Client: The target is the bacterial medium/long-chain acyl-CoA thioesterase YigI: MTPRDLGAAREKLIALFNSAPIIQSFGMKLSYDEAGRALVRLPFNPNFDHAFHQIHGGVMATMLDTAGWFTAAPHFDNWIATVEFQTRLLEPVEKVDLVAAGRIVRLGKRIAVCEMEVRTAAEKLIALGAGTFTATSVPAKW

The starting minibinder is: SKFLERMNPMQLVGVAMSILALLRDSPDYAKNFDAVDEYYDEGDDAAMIALIERLGREAGVEIPN

This is the structural model for those sequences.
Amino acid sequence: MTPRDLGAAREKLIALFNSAPIIQSFGMKLSYDEAGRALVRLPFNPNFDHAFHQIHGGVMATMLDTAGWFTAAPHFDNWIATVEFQTRLLEPVEKVDLVAAGRIVRLGKRIAVCEMEVRTAAEKLIALGAGTFTATSVPAKW
Amino acid sequence: SKFLERMNPMQLVGVAMSILALLRDSPDYAKNFDAVDEYYDEGDDAAMIALIERLGREAGVEIPN
Repeated sequence: MTPRDLGAAREKLIALFNSAPIIQSFGMKLSYDEAGRALVRLPFNPNFDHAFHQIHGGVMATMLDTAGWFTAAPHFDNWIATVEFQTRLLEPVEKVDLVAAGRIVRLGKRIAVCEMEVRTAAEKLIALGAGTFTATSVPAKW
Repeated sequence: SKFLERMNPMQLVGVAMSILALLRDSPDYAKNFDAVDEYYDEGDDAAMIALIERLGREAGVEIPN
């Protein structure tokens, strides 16, 4: 079995990310750091505020899931699915750009466990997550 | 547990991993993770349900009947 080319997979995953309707609706941007952690950047958008004008907690949950999923995905030959993830909202935030990061905690043949976090652009920690991602039977496009 | 017997494979993995997260400092974490990971290849629901029930007891989590 040939070792997986993670760099090539990550390049294709960035293209896949940019084609996804939810990503286009949110305006999120994906990159990878040197450790292979997915970095998901979200510019401030007042349309994502709740009625009391703070950023809706569901935005952080979406960013956590996305950061975990794209951190895990390069390691699998098949499309992966989020099985479960936990969200802990630590601080209310408003009028600020956000960055989510994922990291692999455990990587198996079929399952990855990731931890994820959301910080403001000033690096204030505002949300934490952990989740399980599993390979499906659908071949990957990366 | 009849509750677990009604679950599909992804649901069983989700339950197992949610409980195992409570045991992340256990010296057996790696072995238990591997057992859940192998479930997709082994396909033995009875073994997975038994694993979930054992992990629940270890973590202090009550599994419905």

Consultant: The structures and binding effects here, however plausible, are predicted rather than measured.

Client: In your view, is the binder variant M17E/R24L a gain or a loss for binding?

Consultant: A predicted loss. Binder E17 still rests on target T132, but L24 gives up arginine's salt bridge to target E115, and binder V36 slips off target I111. Putting a charge where methionine packs may be costly, though either change could be responsible. The starting sequence remains the working design.

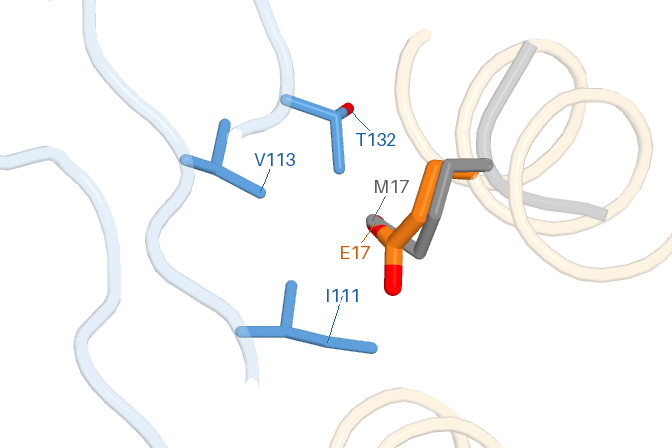
M17E beside target I111, V113 and T132, with the old side chain gray, the new one orange and target residues blue. In every panel, a dashed line is a polar contact in that particular model; the text counts only contacts that most of the models share.

Client: Is F33L/Y40F worse at binding than the working design?

Consultant: Yes, it is modelled as worse, with no reliable bound arrangement. Binder F33, on helix 3, normally covers target R106, L107, G108, I111 and V113, while binder Y40 lies against target R110, I111 and T134 and hydrogen-bonds to T134. Leucine offers less surface and phenylalanine lacks the hydroxyl, so both may contribute.

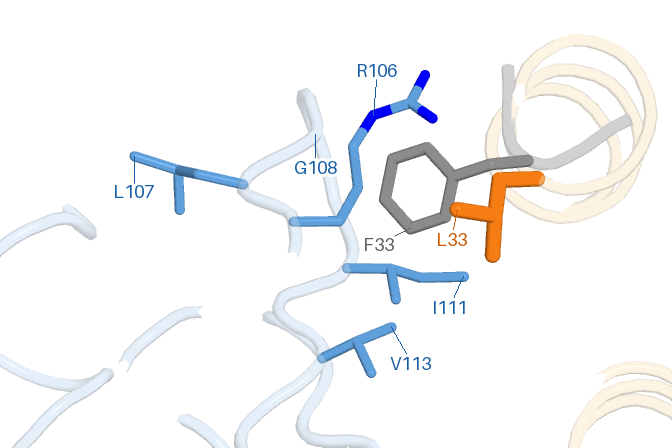
F33L with target R106, L107, G108, I111 and V113.

Client: Does M17N/D37W bring about stronger binding?

Consultant: No, predicted binding weakens sharply, and the binder's placement becomes uncertain. Binder D37 ordinarily hydrogen-bonds to the backbone of target K109, R110 and I111. A small carboxylate suits a loop's backbone NH groups, whereas bulky tryptophan cannot accept those bonds. M17N also removes the methionine lying on target T132.

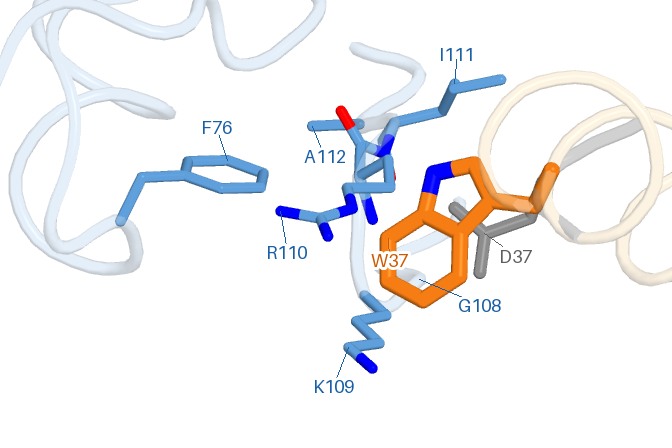
D37W, laid onto the working design's pose, with target F76 and G108 through A112.

Client: Would you call D37N/Y40L a gain or a loss?

Consultant: A loss, by prediction. Binder N37 keeps the three backbone bonds but has no charge to complement target K109 and R110. Binder L40 gains a backbone hydrogen bond to target R110 yet no longer reaches T134. The salt bridges from binder R24 and D34 to target E115 and R106 also disappear.

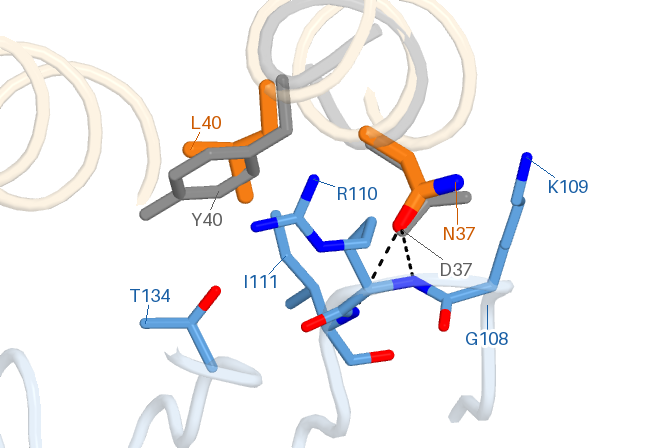
D37N/Y40L with target G108 through I111 and T134.

Client: Is R24Y/D37G worse than the working design?

Consultant: Yes, it is computed to be far worse, without a dependable pose. Glycine has no side chain to hold the target's K109 to I111 backbone and may loosen helix 3. Tyrosine also cannot form the salt bridge to target E115.

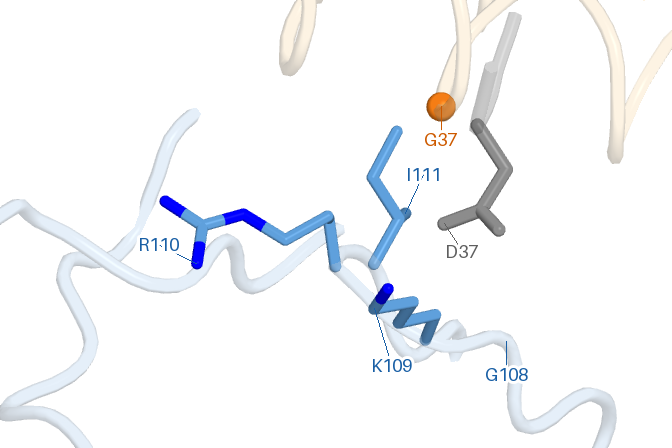
D37G with target G108, K109, R110 and I111.

Client: Does I63V strengthen binding?

Consultant: No, expected binding roughly matches the working design's. Neither side chain at this binder loop position keeps contact with the target, so the change is not carried forward.

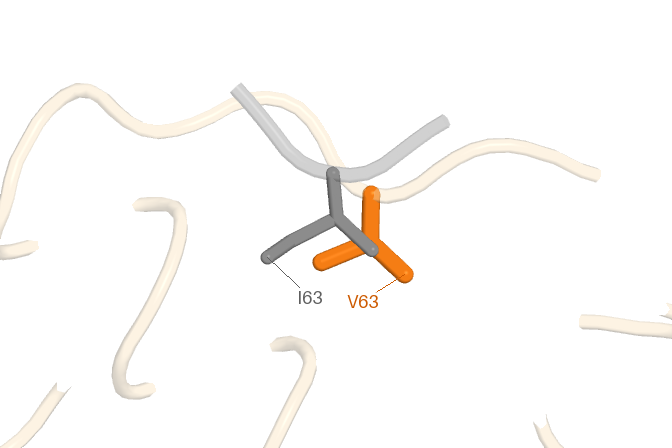
I63V, with no target residue close enough to draw.

Client: Is D37Y a gain or a loss?

Consultant: A large predicted loss, leaving no trustworthy pose. This single change isolates binder position 37. Tyrosine's ring probably cannot fit where aspartate meets the backbone of target K109, R110 and I111.

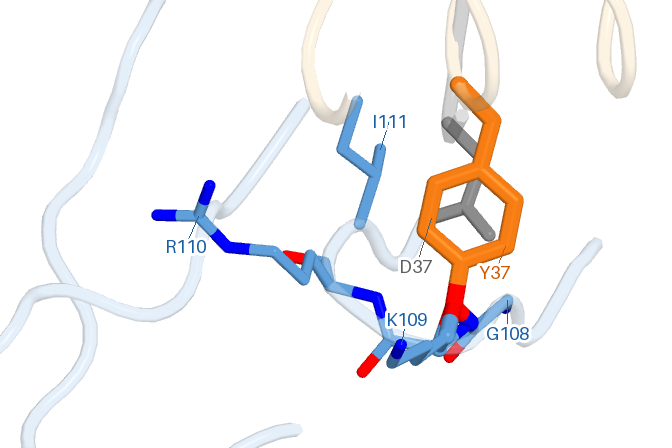
D37Y with target G108, K109, R110 and I111.

Client: Does R57K bind worse than the working design?

Consultant: No, they are predicted to be comparable. The change preserves a positive charge on binder helix 4, where neither residue steadily touches the target. R57 stays.

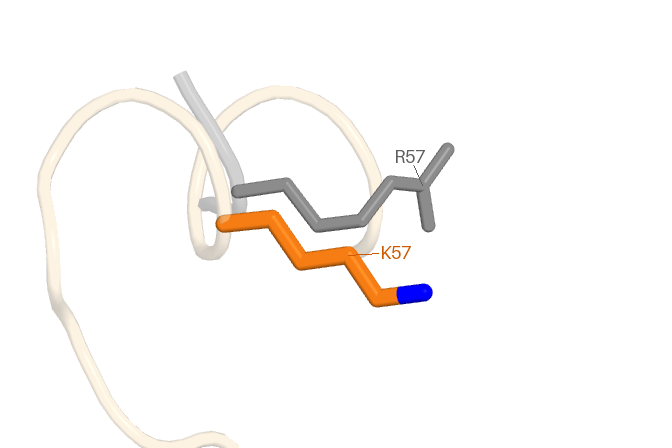
R57K, with no target residue near enough to show.

Client: Does M17Q/D37I give stronger binding?

Consultant: No, modelled binding weakens, and the pose is unresolved. Isoleucine's side chain cannot hydrogen-bond to the target's loop, and glutamine is more polar than the methionine it replaces beside target T132. Their effects cannot be separated.

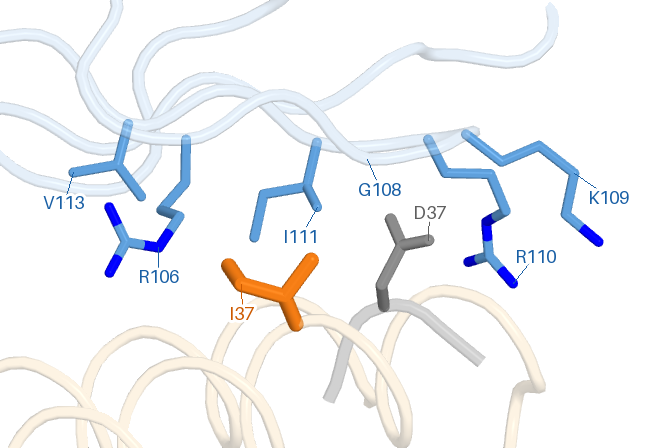
D37I with target R106, G108 through I111, and V113.

Client: Is Y29W/G56A a gain or a loss, in your view?

Consultant: A predicted gain, and both changes enter the working design. On binder helix 3, Y29 only grazes target R106 and V113, whereas W29 settles against both, plausibly through its broader ring. Binder position 56 makes no lasting target contact, though alanine may steady helix 4, so the credit is uncertain.

Elsewhere, binder V13 meets target I111 as binder V36 leaves it, and binder D41 gains packing against target R110. Binder Y40 shifts its hydrogen bond from target T134 to the A135 backbone. Binder R24 loses its bridge to target E115, suggesting that bridge is dispensable.

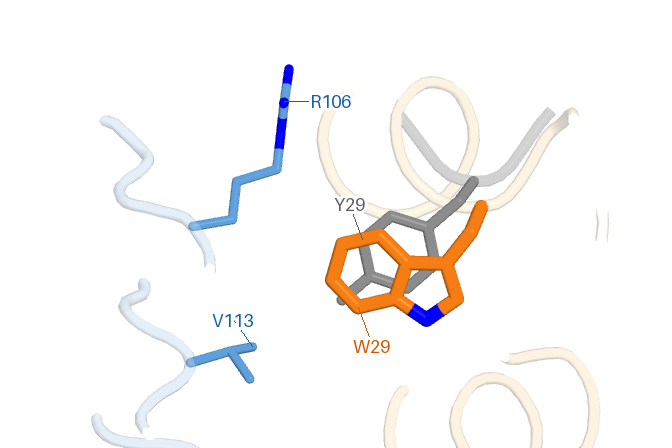
Y29W with target R106 and V113.

Client: Is D37N/Y40N worse than this working design?

Consultant: Yes, far worse in the predictions, with no clear placement. Binder position 37 loses its charge beside the target's basic loop, and N40 is probably too short to replace tyrosine against target R110, T134 and A135.

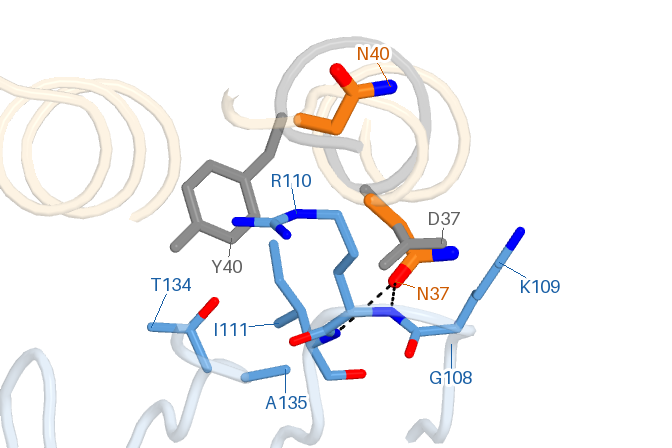
D37N/Y40N with target G108 through I111, T134 and A135.

Client: Does W29L/F33G produce stronger binding?

Consultant: No, computed binding falls steeply, and no convincing pose emerges. Both binder rings covering target R106 and V113 are gone, which likely strips away much of the packing. Glycine may also destabilize helix 3.

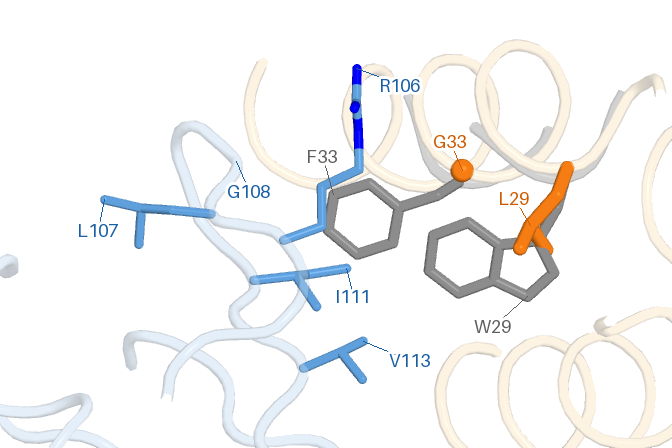
W29L/F33G, laid onto the working design's pose, with target R106, L107, G108, I111 and V113.

Client: Would F33Q/D41T be a gain or a loss?

Consultant: A large expected loss, with the bound arrangement in doubt. Polar glutamine seems a poor substitute for binder F33 against target L107, I111 and V113. Threonine also cannot keep binder D41's salt bridges to target K109 and R110.

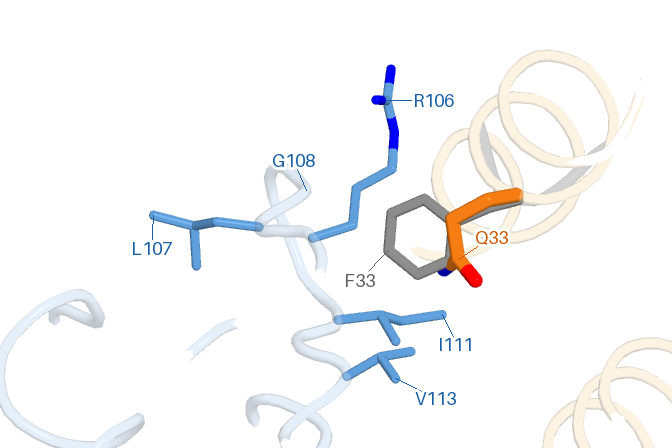
F33Q, laid onto the working design's pose, with target R106, L107, G108, I111 and V113.

Client: Is D41E worse at binding?

Consultant: No, the two are modelled as comparable, and D41 stays. Binder E41 still leans on target R110 but loses its contact with K109 and both salt bridges. Those exact pairings may matter little while a negative charge remains nearby.

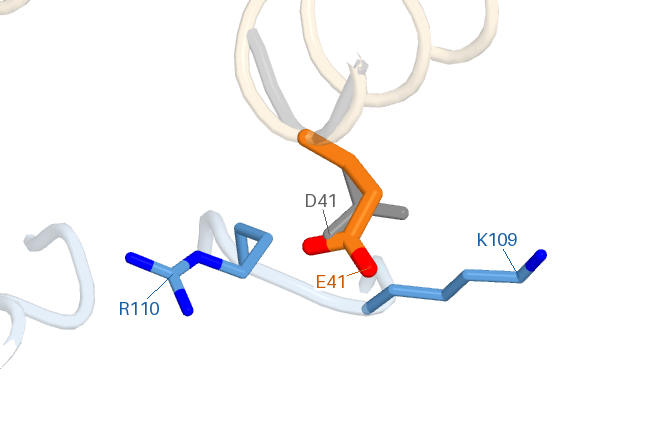
D41E with target K109 and R110.

Client: Does M17I/D37E bring about stronger binding?

Consultant: No, predicted binding weakens greatly, although binder E37 keeps all three backbone bonds. Binder residue 17 moves from target T132 to V113, binder Y40 loses its bond to target A135, and binder D41 stops packing against target K109. The longer acid may displace helix 3, or branched isoleucine may fit poorly on helix 2.

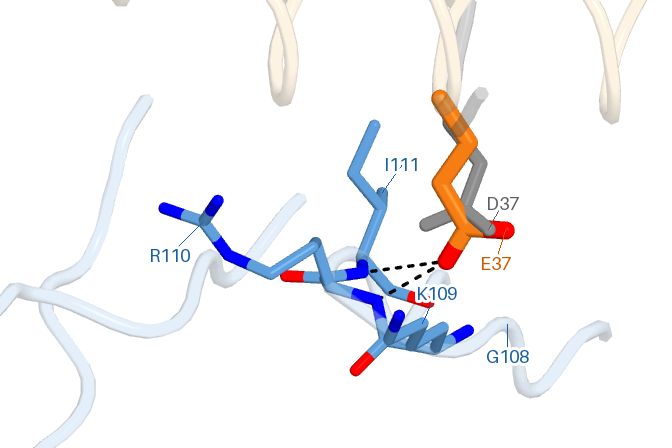
D37E with target G108, K109, R110 and I111.

Client: Do you see E5K/V13N as a gain or a loss?

Consultant: A computed gain, and both changes join the working design. On binder helix 2, N13 trades valine's contact with target I111 for packing and a hydrogen bond at T134, whose hydroxyl suits an amide. Binder M10 leaves target A81 and gains T134 and T136. Binder position 5 has no steady target contact either way, so N13 is the likelier cause, though it is not isolated.

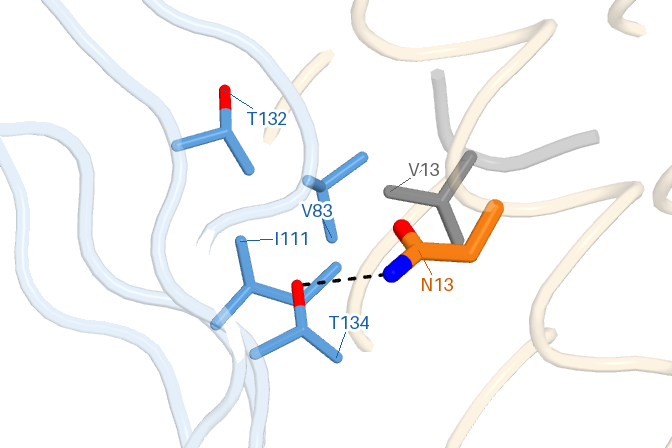
V13N with target V83, I111, T132 and T134.

Client: Is V36A worse than the working design?

Consultant: No, it is predicted to be better, and it is kept. Both valine and alanine only brush target I111, but binder M17 now reaches I111 and binder F33 adds target A112. The smaller side chain on helix 3 may let its neighbors sit closer, and alanine also favors helices.

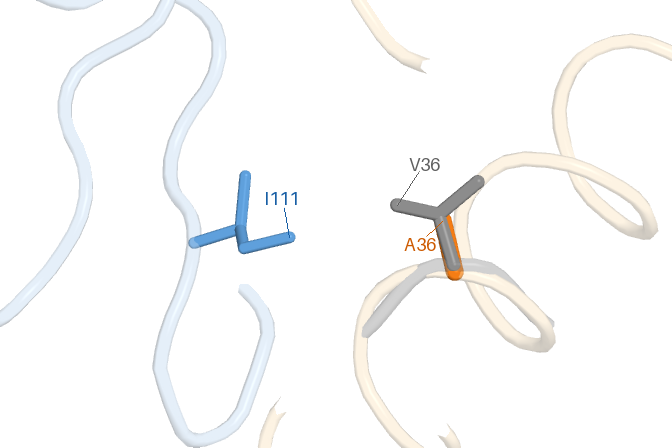
V36A with target I111.

Client: Which design comes out best overall?

Consultant: The one carrying E5K/V13N/Y29W/V36A/G56A, which has a confidently modelled interface and is predicted to bind far better than the start: SKFLKRMNPMQLNGVAMSILALLRDSPDWAKNFDAADEYYDEGDDAAMIALIERLAREAGVEIPN

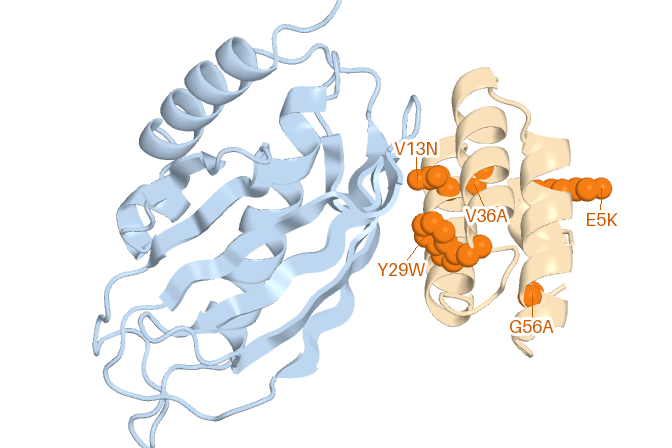
The final complex, with the target pale blue, the binder pale orange and side chains that differ from the start as orange spheres.

Client: What does this target want from a binder?

Consultant: The predictions favor a helix presenting acids and aromatic rings to target R106 through V113. Aspartate at binder position 37 holds the loop's backbone, and every variant replacing it fares worse, though only D37Y tests it alone. Binder W29 and F33 supply broad packing, Y40 adds a ring and a hydrogen bond, and D34 and D41 pair with the target's R106, K109 and R110. Glutamate is tolerated at binder position 41, and alanine is preferred to valine at 36.

Along target T132 to T136, the predictions favor flexible methionines at binder positions 10 and 17 and a hydrogen-bonding asparagine at 13, although that evidence comes from paired changes. They argue against shrinking the aromatic side chains or altering D37's length or charge, while conservative changes away from the interface offer little.